A protein surface made of beta strands poses an awkward chemical problem. Its exposed methionines, prolines and alanines offer nonpolar area to cover, but nearby backbone groups and charged loops must give up water if a partner moves in. Here that surface belongs to a bacterial DUF3224 domain-containing protein, and the partner is a 90-residue minibinder with two helices. All structures and binding effects below are model predictions, and experiments might show something different.

The target sequence: MTMHASGTFEVKMAPQPVQDGIGDPGIGRMALDKQFHGDLDATGKGQMLAAGTDVPGSAGYVALERVSGTLHGRRGTFALQHSGTMTRGAPQLSITVVPDSATGELLGLAGKLAITIADGKHSYDFEYTLPDAS

The starting binder: ENDEGLPPEEQARRRRERQRAHYLRLKKEFLEGLGKAVEEQIRSALAKVAAAKAAGKSKGAMLAILEKARRQIKAQIKVELRVFPIAQYV

Modelled complex:
Amino acid sequence: MTMHASGTFEVKMAPQPVQDGIGDPGIGRMALDKQFHGDLDATGKGQMLAAGTDVPGSAGYVALERVSGTLHGRRGTFALQHSGTMTRGAPQLSITVVPDSATGELLGLAGKLAITIADGKHSYDFEYTLPDAS
Amino acid sequence: ENDEGLPPEEQARRRRERQRAHYLRLKKEFLEGLGKAVEEQIRSALAKVAAAKAAGKSKGAMLAILEKARRQIKAQIKVELRVFPIAQYV
Repeated sequence: MTMHASGTFEVKMAPQPVQDGIGDPGIGRMALDKQFHGDLDATGKGQMLAAGTDVPGSAGYVALERVSGTLHGRRGTFALQHSGTMTRGAPQLSITVVPDSATGELLGLAGKLAITIADGKHSYDFEYTLPDAS
Repeated sequence: ENDEGLPPEEQARRRRERQRAHYLRLKKEFLEGLGKAVEEQIRSALAKVAAAKAAGKSKGAMLAILEKARRQIKAQIKVELRVFPIAQYV
């Protein structure tokens, strides 16, 4: 049975120092901290990689974050993975639960999350399933 | 202060103001974080120079360390500014 959780969140992004040696320093690296409010009452902590282009408003990112707290009152942790693009200003995101990443009362959690930035707020709609909720 | 009861055009204006303030706050925090990352890279480069000096390396070798750091910092600033518009969606 598919369920929906909604609310807002604050996000802090911290660009990270460039590492010497392996890798392309032209790929942006950021640490992420989030505080989710609403049906998901939790913190998120993660990492992001992003690539820009010479075309204004066109870029891509991937991210991983671990969420810890409660989802509709069920306590546990889980991980989210992001794949996002922006095409001349138009964003397109895919955010899903990392398979088998959930713990505690959230064991077996699967789902996808949508983000909206509007009215001065980051908002989410998390569409999810849990195996046997009885 | 909530928007209920305000004329529709005033509600729209206040929503735009909140959206702009939100964007500017995120950008300011992002730029502050970029500054901290740059400071750490400078500190790291200076430590490498000190180690090179202690190891008896040439002045040219020490200058090369600094020039590498300068190029890396410039590249980082460029990429982070380019990606901020999509990064805000994370």

Each mutant is built on and compared with the template, the best design so far. Mutations are always in the binder.

Threonine in place of Gln19, together with leucine in place of Glu40, leaves predicted affinity about the same. Threonine keeps the hydrogen bonds to the backbone of target Asp119 and Gly120, though it gives up contact with Ile117 and Ala118. Leucine rests against target Pro17, as glutamate does.

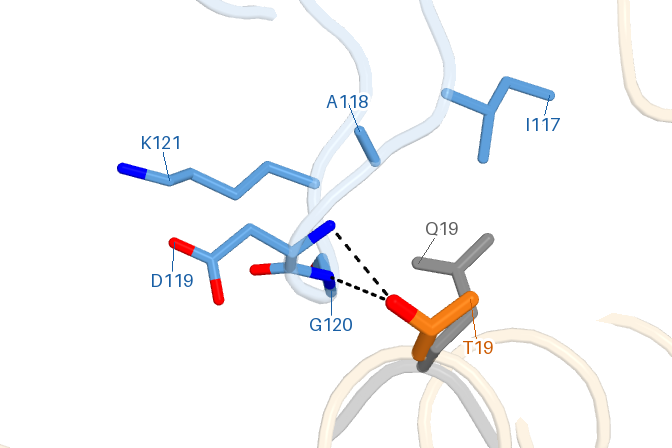
Threonine in place of Gln19 beside target Ile117 to Lys121, with the old side chain gray, the new one orange and the target blue. Here and below, any dashes link polar atoms that lie close in one sampled model; the description keeps to bonds found in a majority of the models.

With aspartate in place of Gln19 and asparagine in place of Gln41, predicted affinity rises. Both shorter side chains, on the first helix, preserve their hydrogen bonds to the target backbone. Asp19 lets go of target Ile117, while Asn41 and binder Gln72 gain contact with target Val18. A closer fit there may help, but neither mutation can be credited alone. Both enter the template.

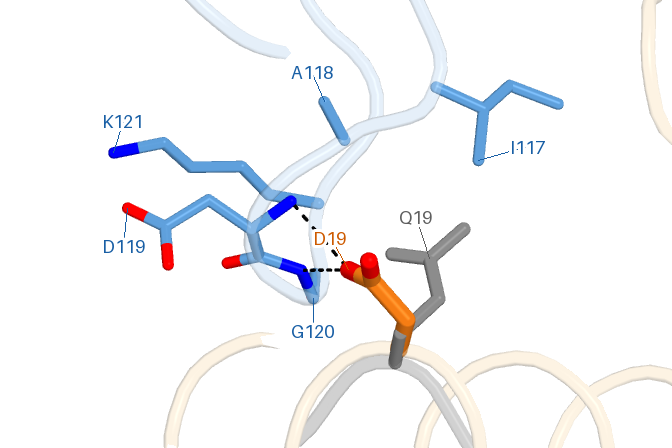
Aspartate in place of Gln19, beside target Ile117 to Lys121.

Phenylalanine in place of Leu34 is predicted to impair binding. Leucine sits against target Pro15, whereas the ring only grazes it, and binder Phe84 loses contact with target Met13. The larger, flatter side chain probably fits this spot less well.

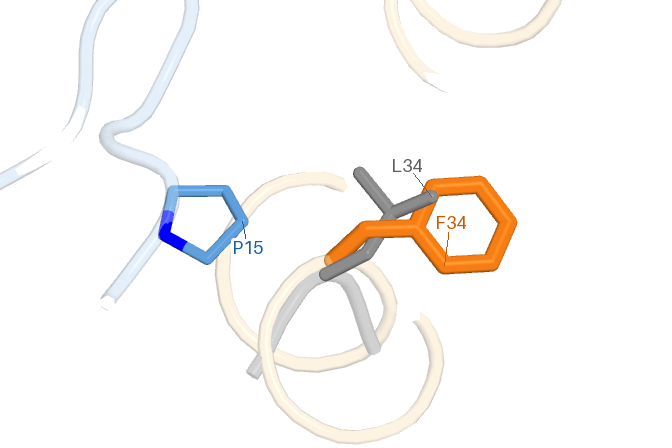
Phenylalanine in place of Leu34, near target Pro15.

Predicted affinity falls with glutamine in place of Ile86, on the second helix. Glutamine still touches target Tyr61, Thr85 and Met86 and adds a hydrogen bond to the Met86 backbone, but loses Ala59. That bond may not repay the cost of burying a polar amide.

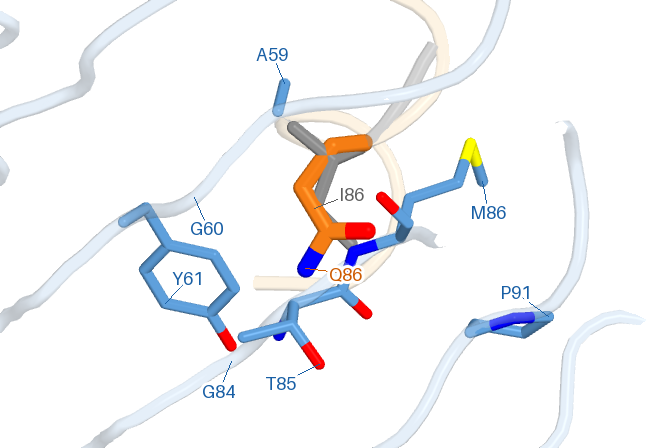
Glutamine in place of Ile86, among target Ala59, Tyr61, Thr85 and Met86.

Isoleucine in place of Glu40, combined with phenylalanine in place of Ala87, is predicted to impair binding severely. Position 40 stays on target Pro17. The new ring reaches beyond alanine's partner, target Met48, to Met13, Met30 and Ala50, but binder Phe30 and Phe84 both lose Met13. Crowding is plausible, although the pairing leaves the cause uncertain.

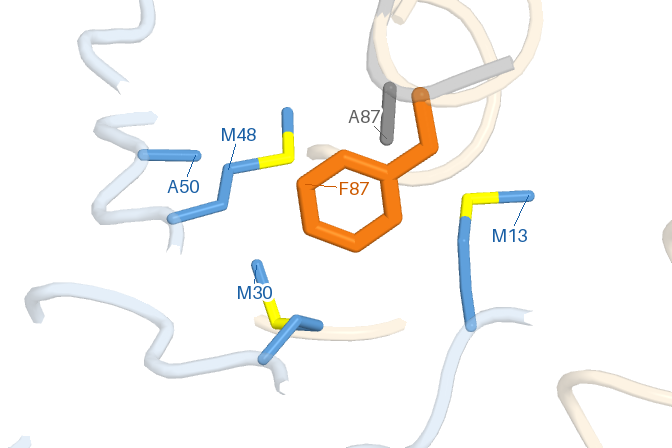
Phenylalanine in place of Ala87, with target Met13, Met30, Met48 and Ala50.

Glutamate in place of Lys36 makes little difference to predicted affinity. Neither side chain holds a lasting contact with the target, which probably explains why the charge can be reversed.

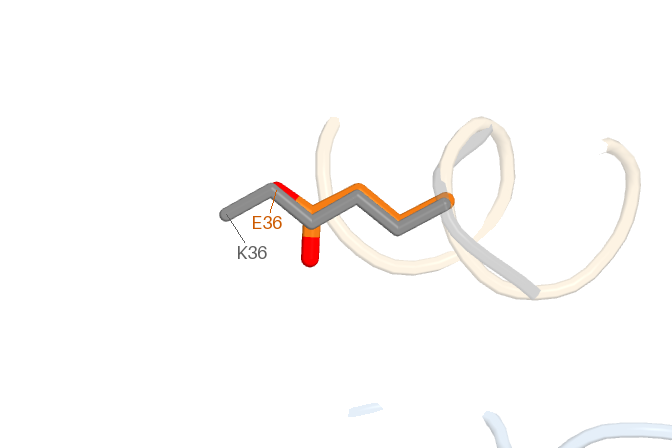
Glutamate in place of Lys36, with no target residue close enough to draw.

Putting glutamate in place of His22 and methionine in place of Glu80 leaves predicted affinity level. Histidine lies along target Gly120 to His122, hydrogen bonding at both ends, while glutamate merely touches Gly120. Met80 keeps target Pro15 and trades a hydrogen bond to the Arg29 backbone for contact along Gly28 to Met30. A loss and a gain may be cancelling.

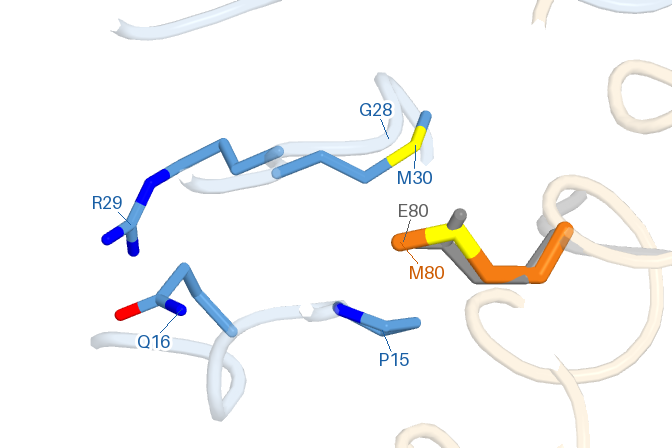
Methionine in place of Glu80, near target Pro15 and Gly28 to Met30.

With proline in place of Arg18, predicted affinity falls. The salt bridge to target Asp119 disappears, and proline scarcely reaches that loop. Lacking a backbone amide hydrogen, it may also disturb the first helix.

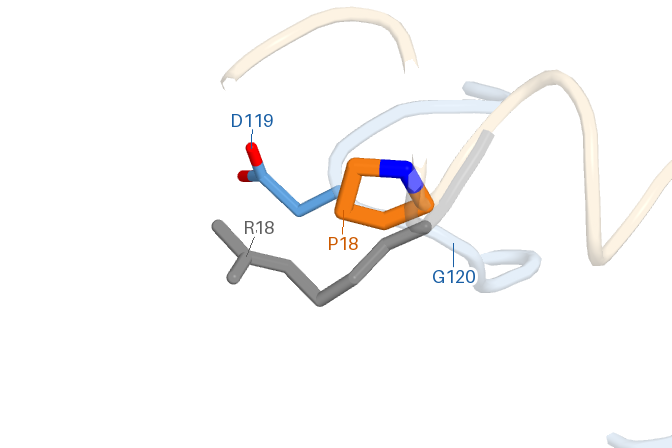
Proline in place of Arg18, near target Asp119 and Gly120.

A mutant with tryptophan in place of Ile86 and methionine in place of Tyr89 shows a fall in predicted affinity. Tryptophan exchanges target Thr85 for Gly60, and methionine keeps target Pro91, Leu93 and Ile117 but loses Met86. Binder Val83, Pro85 and Gln88 also shed contacts, suggesting that this end of the helix sits less snugly.

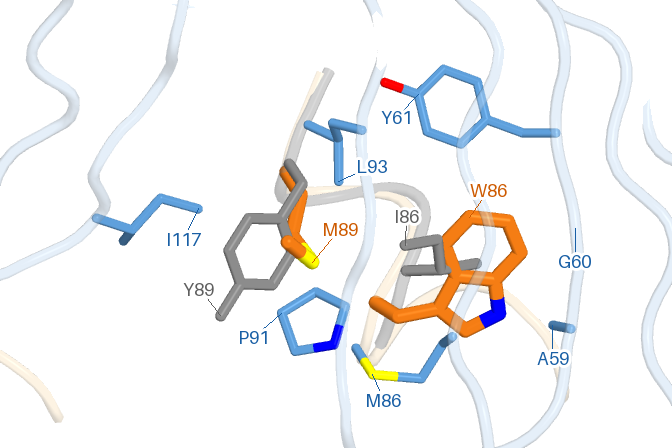
Tryptophan in place of Ile86 and methionine in place of Tyr89, with target Tyr61, Met86, Pro91 and Ile117.

Predicted affinity falls steeply with serine in place of Ile86 and phenylalanine in place of Ala87. Serine retains only target Met86, while the ring extends to target Ala59 and Tyr61, isoleucine's former partners. Binder Val83, Pro85 and Tyr89 lose contacts too. A smaller neighbor apparently does not make phenylalanine fit.

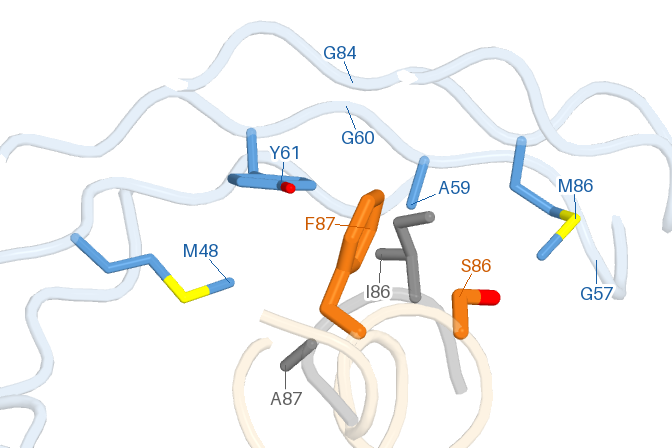
Serine in place of Ile86 and phenylalanine in place of Ala87, with target Met48, Ala59, Tyr61 and Met86.

Methionine in place of Phe30 is predicted to improve binding. It keeps the ring's contacts with Pro15 and Met30 of the target, though not Met13. Elsewhere, binder Glu80 gains target Met30 and binder Ile86 gains target Gly84, while binder Tyr89 loses target Met86. The flexible chain may let the helices settle more comfortably. This mutation joins the template.

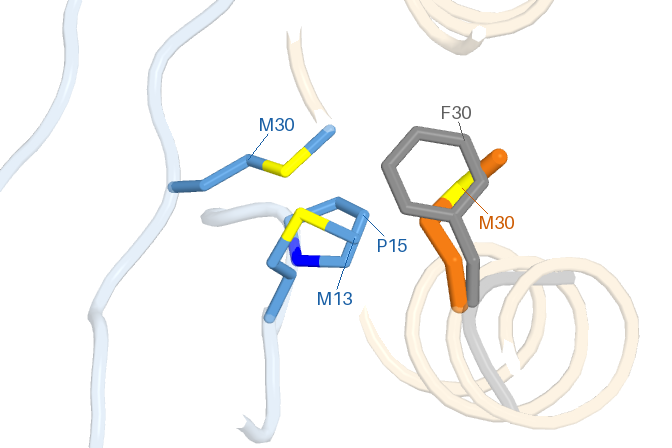
Methionine in place of Phe30, beside target Met13, Pro15 and Met30.

Arginine in place of Lys68 has no appreciable effect on predicted affinity. Either positive side chain forms a salt bridge from the second helix to target Asp20, so the two seem interchangeable.

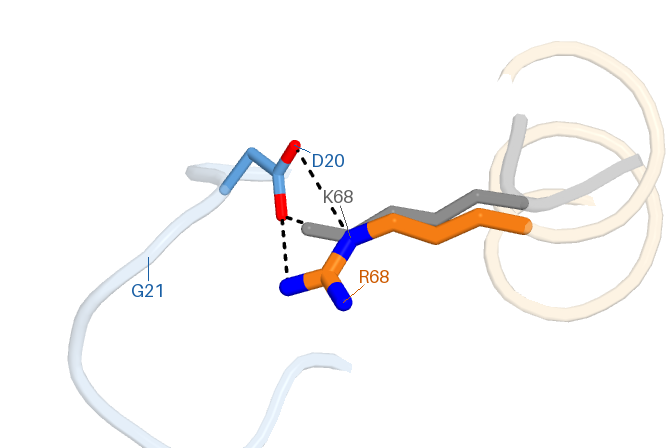
Arginine in place of Lys68, near target Asp20 and Gly21.

Proline in place of Leu34, alongside arginine in place of Lys78, is predicted to impair binding. Position 34 loses target Pro15, and position 78 loses its faint contact with target Asp54. Despite some new contacts elsewhere, binder Asn41 comes away from target Pro17 and Val18, as might happen if proline bends the first helix.

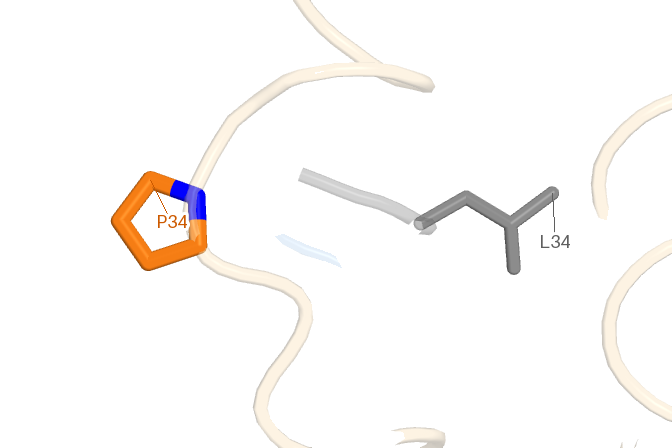
Proline in place of Leu34, with the old binder overlaid on the new pose and no target residue close enough to draw.

Predicted affinity holds steady with tyrosine in place of Met30 and serine in place of Glu80. Tyrosine adds target Met13 to this position's contacts, while the short serine only brushes target Pro15 and Met30, which glutamate reaches well. The effects may offset each other, and the template stays.

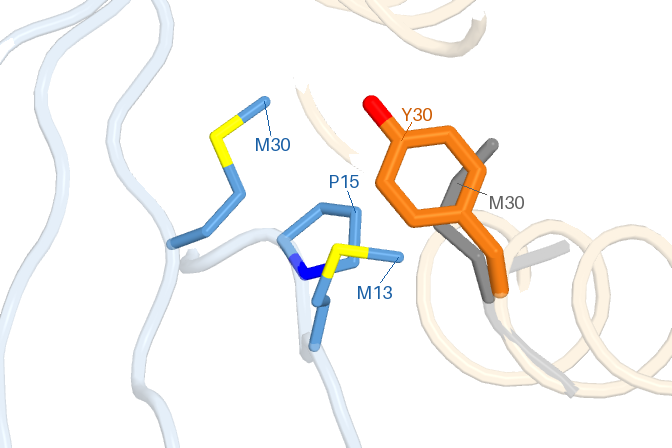
Tyrosine in place of binder Met30, beside target Met13, Pro15 and Met30.

Glutamine in place of Glu29, with leucine in place of Gln76, makes predicted affinity rise. Where glutamate hardly reaches target Val11, glutamine lies against Lys12 and hydrogen bonds to the Met13 backbone. Binder Leu26 also picks up target Val11. Leu76 forfeits a hydrogen bond to the backbone of target Gln16 but stays on Val18, a suitably nonpolar partner. Either mutation could be responsible, and both are carried forward.

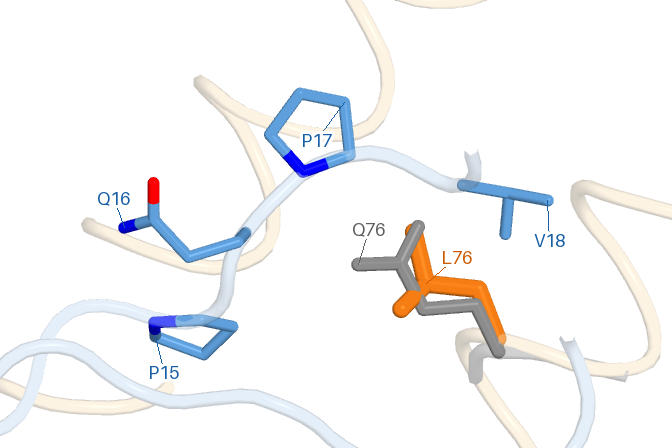
Leucine in place of Gln76, beside target Pro15 to Val18.

Asparagine in place of Arg18 and threonine in place of His22 are together predicted to impair binding. The salt bridge to target Asp119 gives way to a hydrogen bond, and threonine holds target Gly120 but loses Lys121 and His122. The shorter pair probably grips this turn less well.

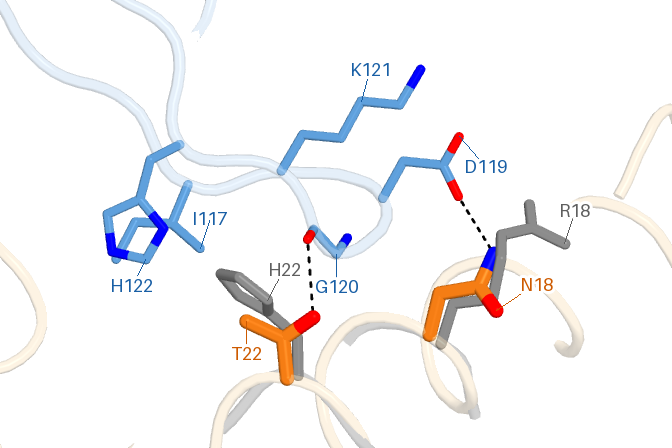
Asparagine in place of Arg18 and threonine in place of His22, with target Asp119 to His122.

With methionine in place of Ala87 and aspartate in place of Val90, predicted affinity falls sharply. Methionine adds contacts with target Met30 and Ala50. Aspartate, at the binder's tip, loses target Met13 but gains a salt bridge to Lys34 and a hydrogen bond to His82. It also brings negative charge among target Leu32, Met48 and Tyr61, close to Glu65. Charge burial, repulsion and bulk at position 87 could all contribute.

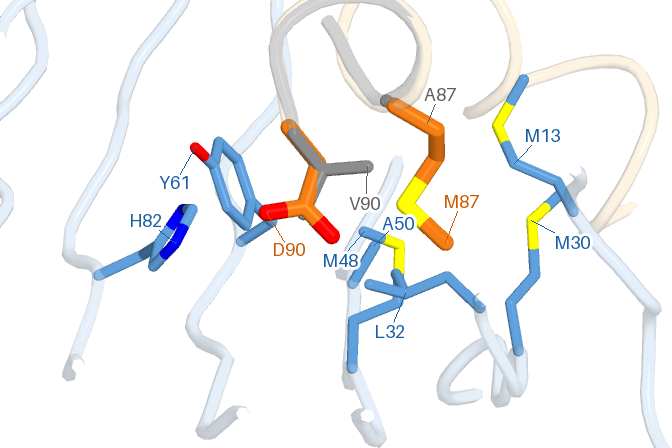
Methionine in place of Ala87 and aspartate in place of Val90, with target Met30, Leu32, Met48, Tyr61 and His82.

Glutamate in place of Arg18, plus arginine in place of Lys48, leaves predicted affinity essentially unchanged. The respective salt bridges to target Asp119 and Asp20 both vanish, so the contacts do not explain the result. Perhaps these ion pairs are worth little in competition with water.

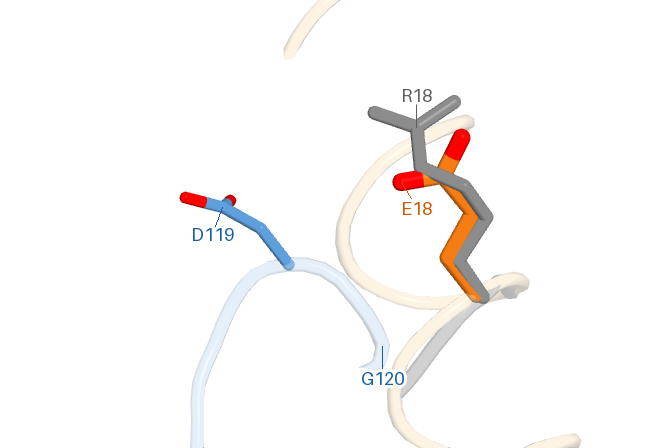
Glutamate in place of Arg18, near target Asp119 and Gly120.

The best design overall carries Asp19, Gln29, Met30, Asn41 and Leu76, and its predicted affinity is far above that of the starting binder.

Its sequence: ENDEGLPPEEQARRRRERDRAHYLRLKKQMLEGLGKAVEENIRSALAKVAAAKAAGKSKGAMLAILEKARRQIKALIKVELRVFPIAQYV

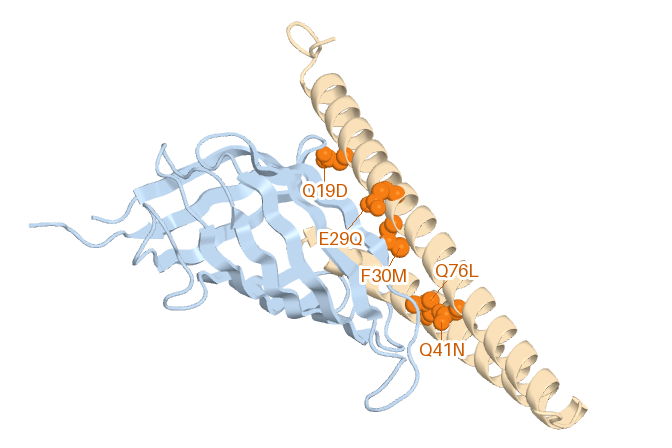
The final complex, with the target pale blue, the binder pale orange and side chains that differ from the start as orange spheres.

The predictions favor a binder that covers the strands with closely fitting nonpolar side chains at its C-terminal end: Ile86 against target Ala59 and Tyr61, a small Ala87 over target Met48, Tyr89 by target Pro91 and Leu93, and Val90 near target Leu32. Every mutant altering this group fares worse, most of all those that enlarge Ala87, though each of those carries another mutation.

Along target Lys12 to Val18, they favor leucine at binder position 34 and methionine over phenylalanine at 30. The backbone-binding amides Gln29 and Asn41 also suit this stretch, as does Leu76, although their support comes from paired mutations. At the target's Asp119 turn, binder Asp19 and His22 supply hydrogen bonds, while the salt bridge from Arg18 appears dispensable. The things to avoid are proline in the first helix, a bulky ring at position 34, extra size at 87, and polar groups at 86 or 90, even when they bring a new hydrogen bond.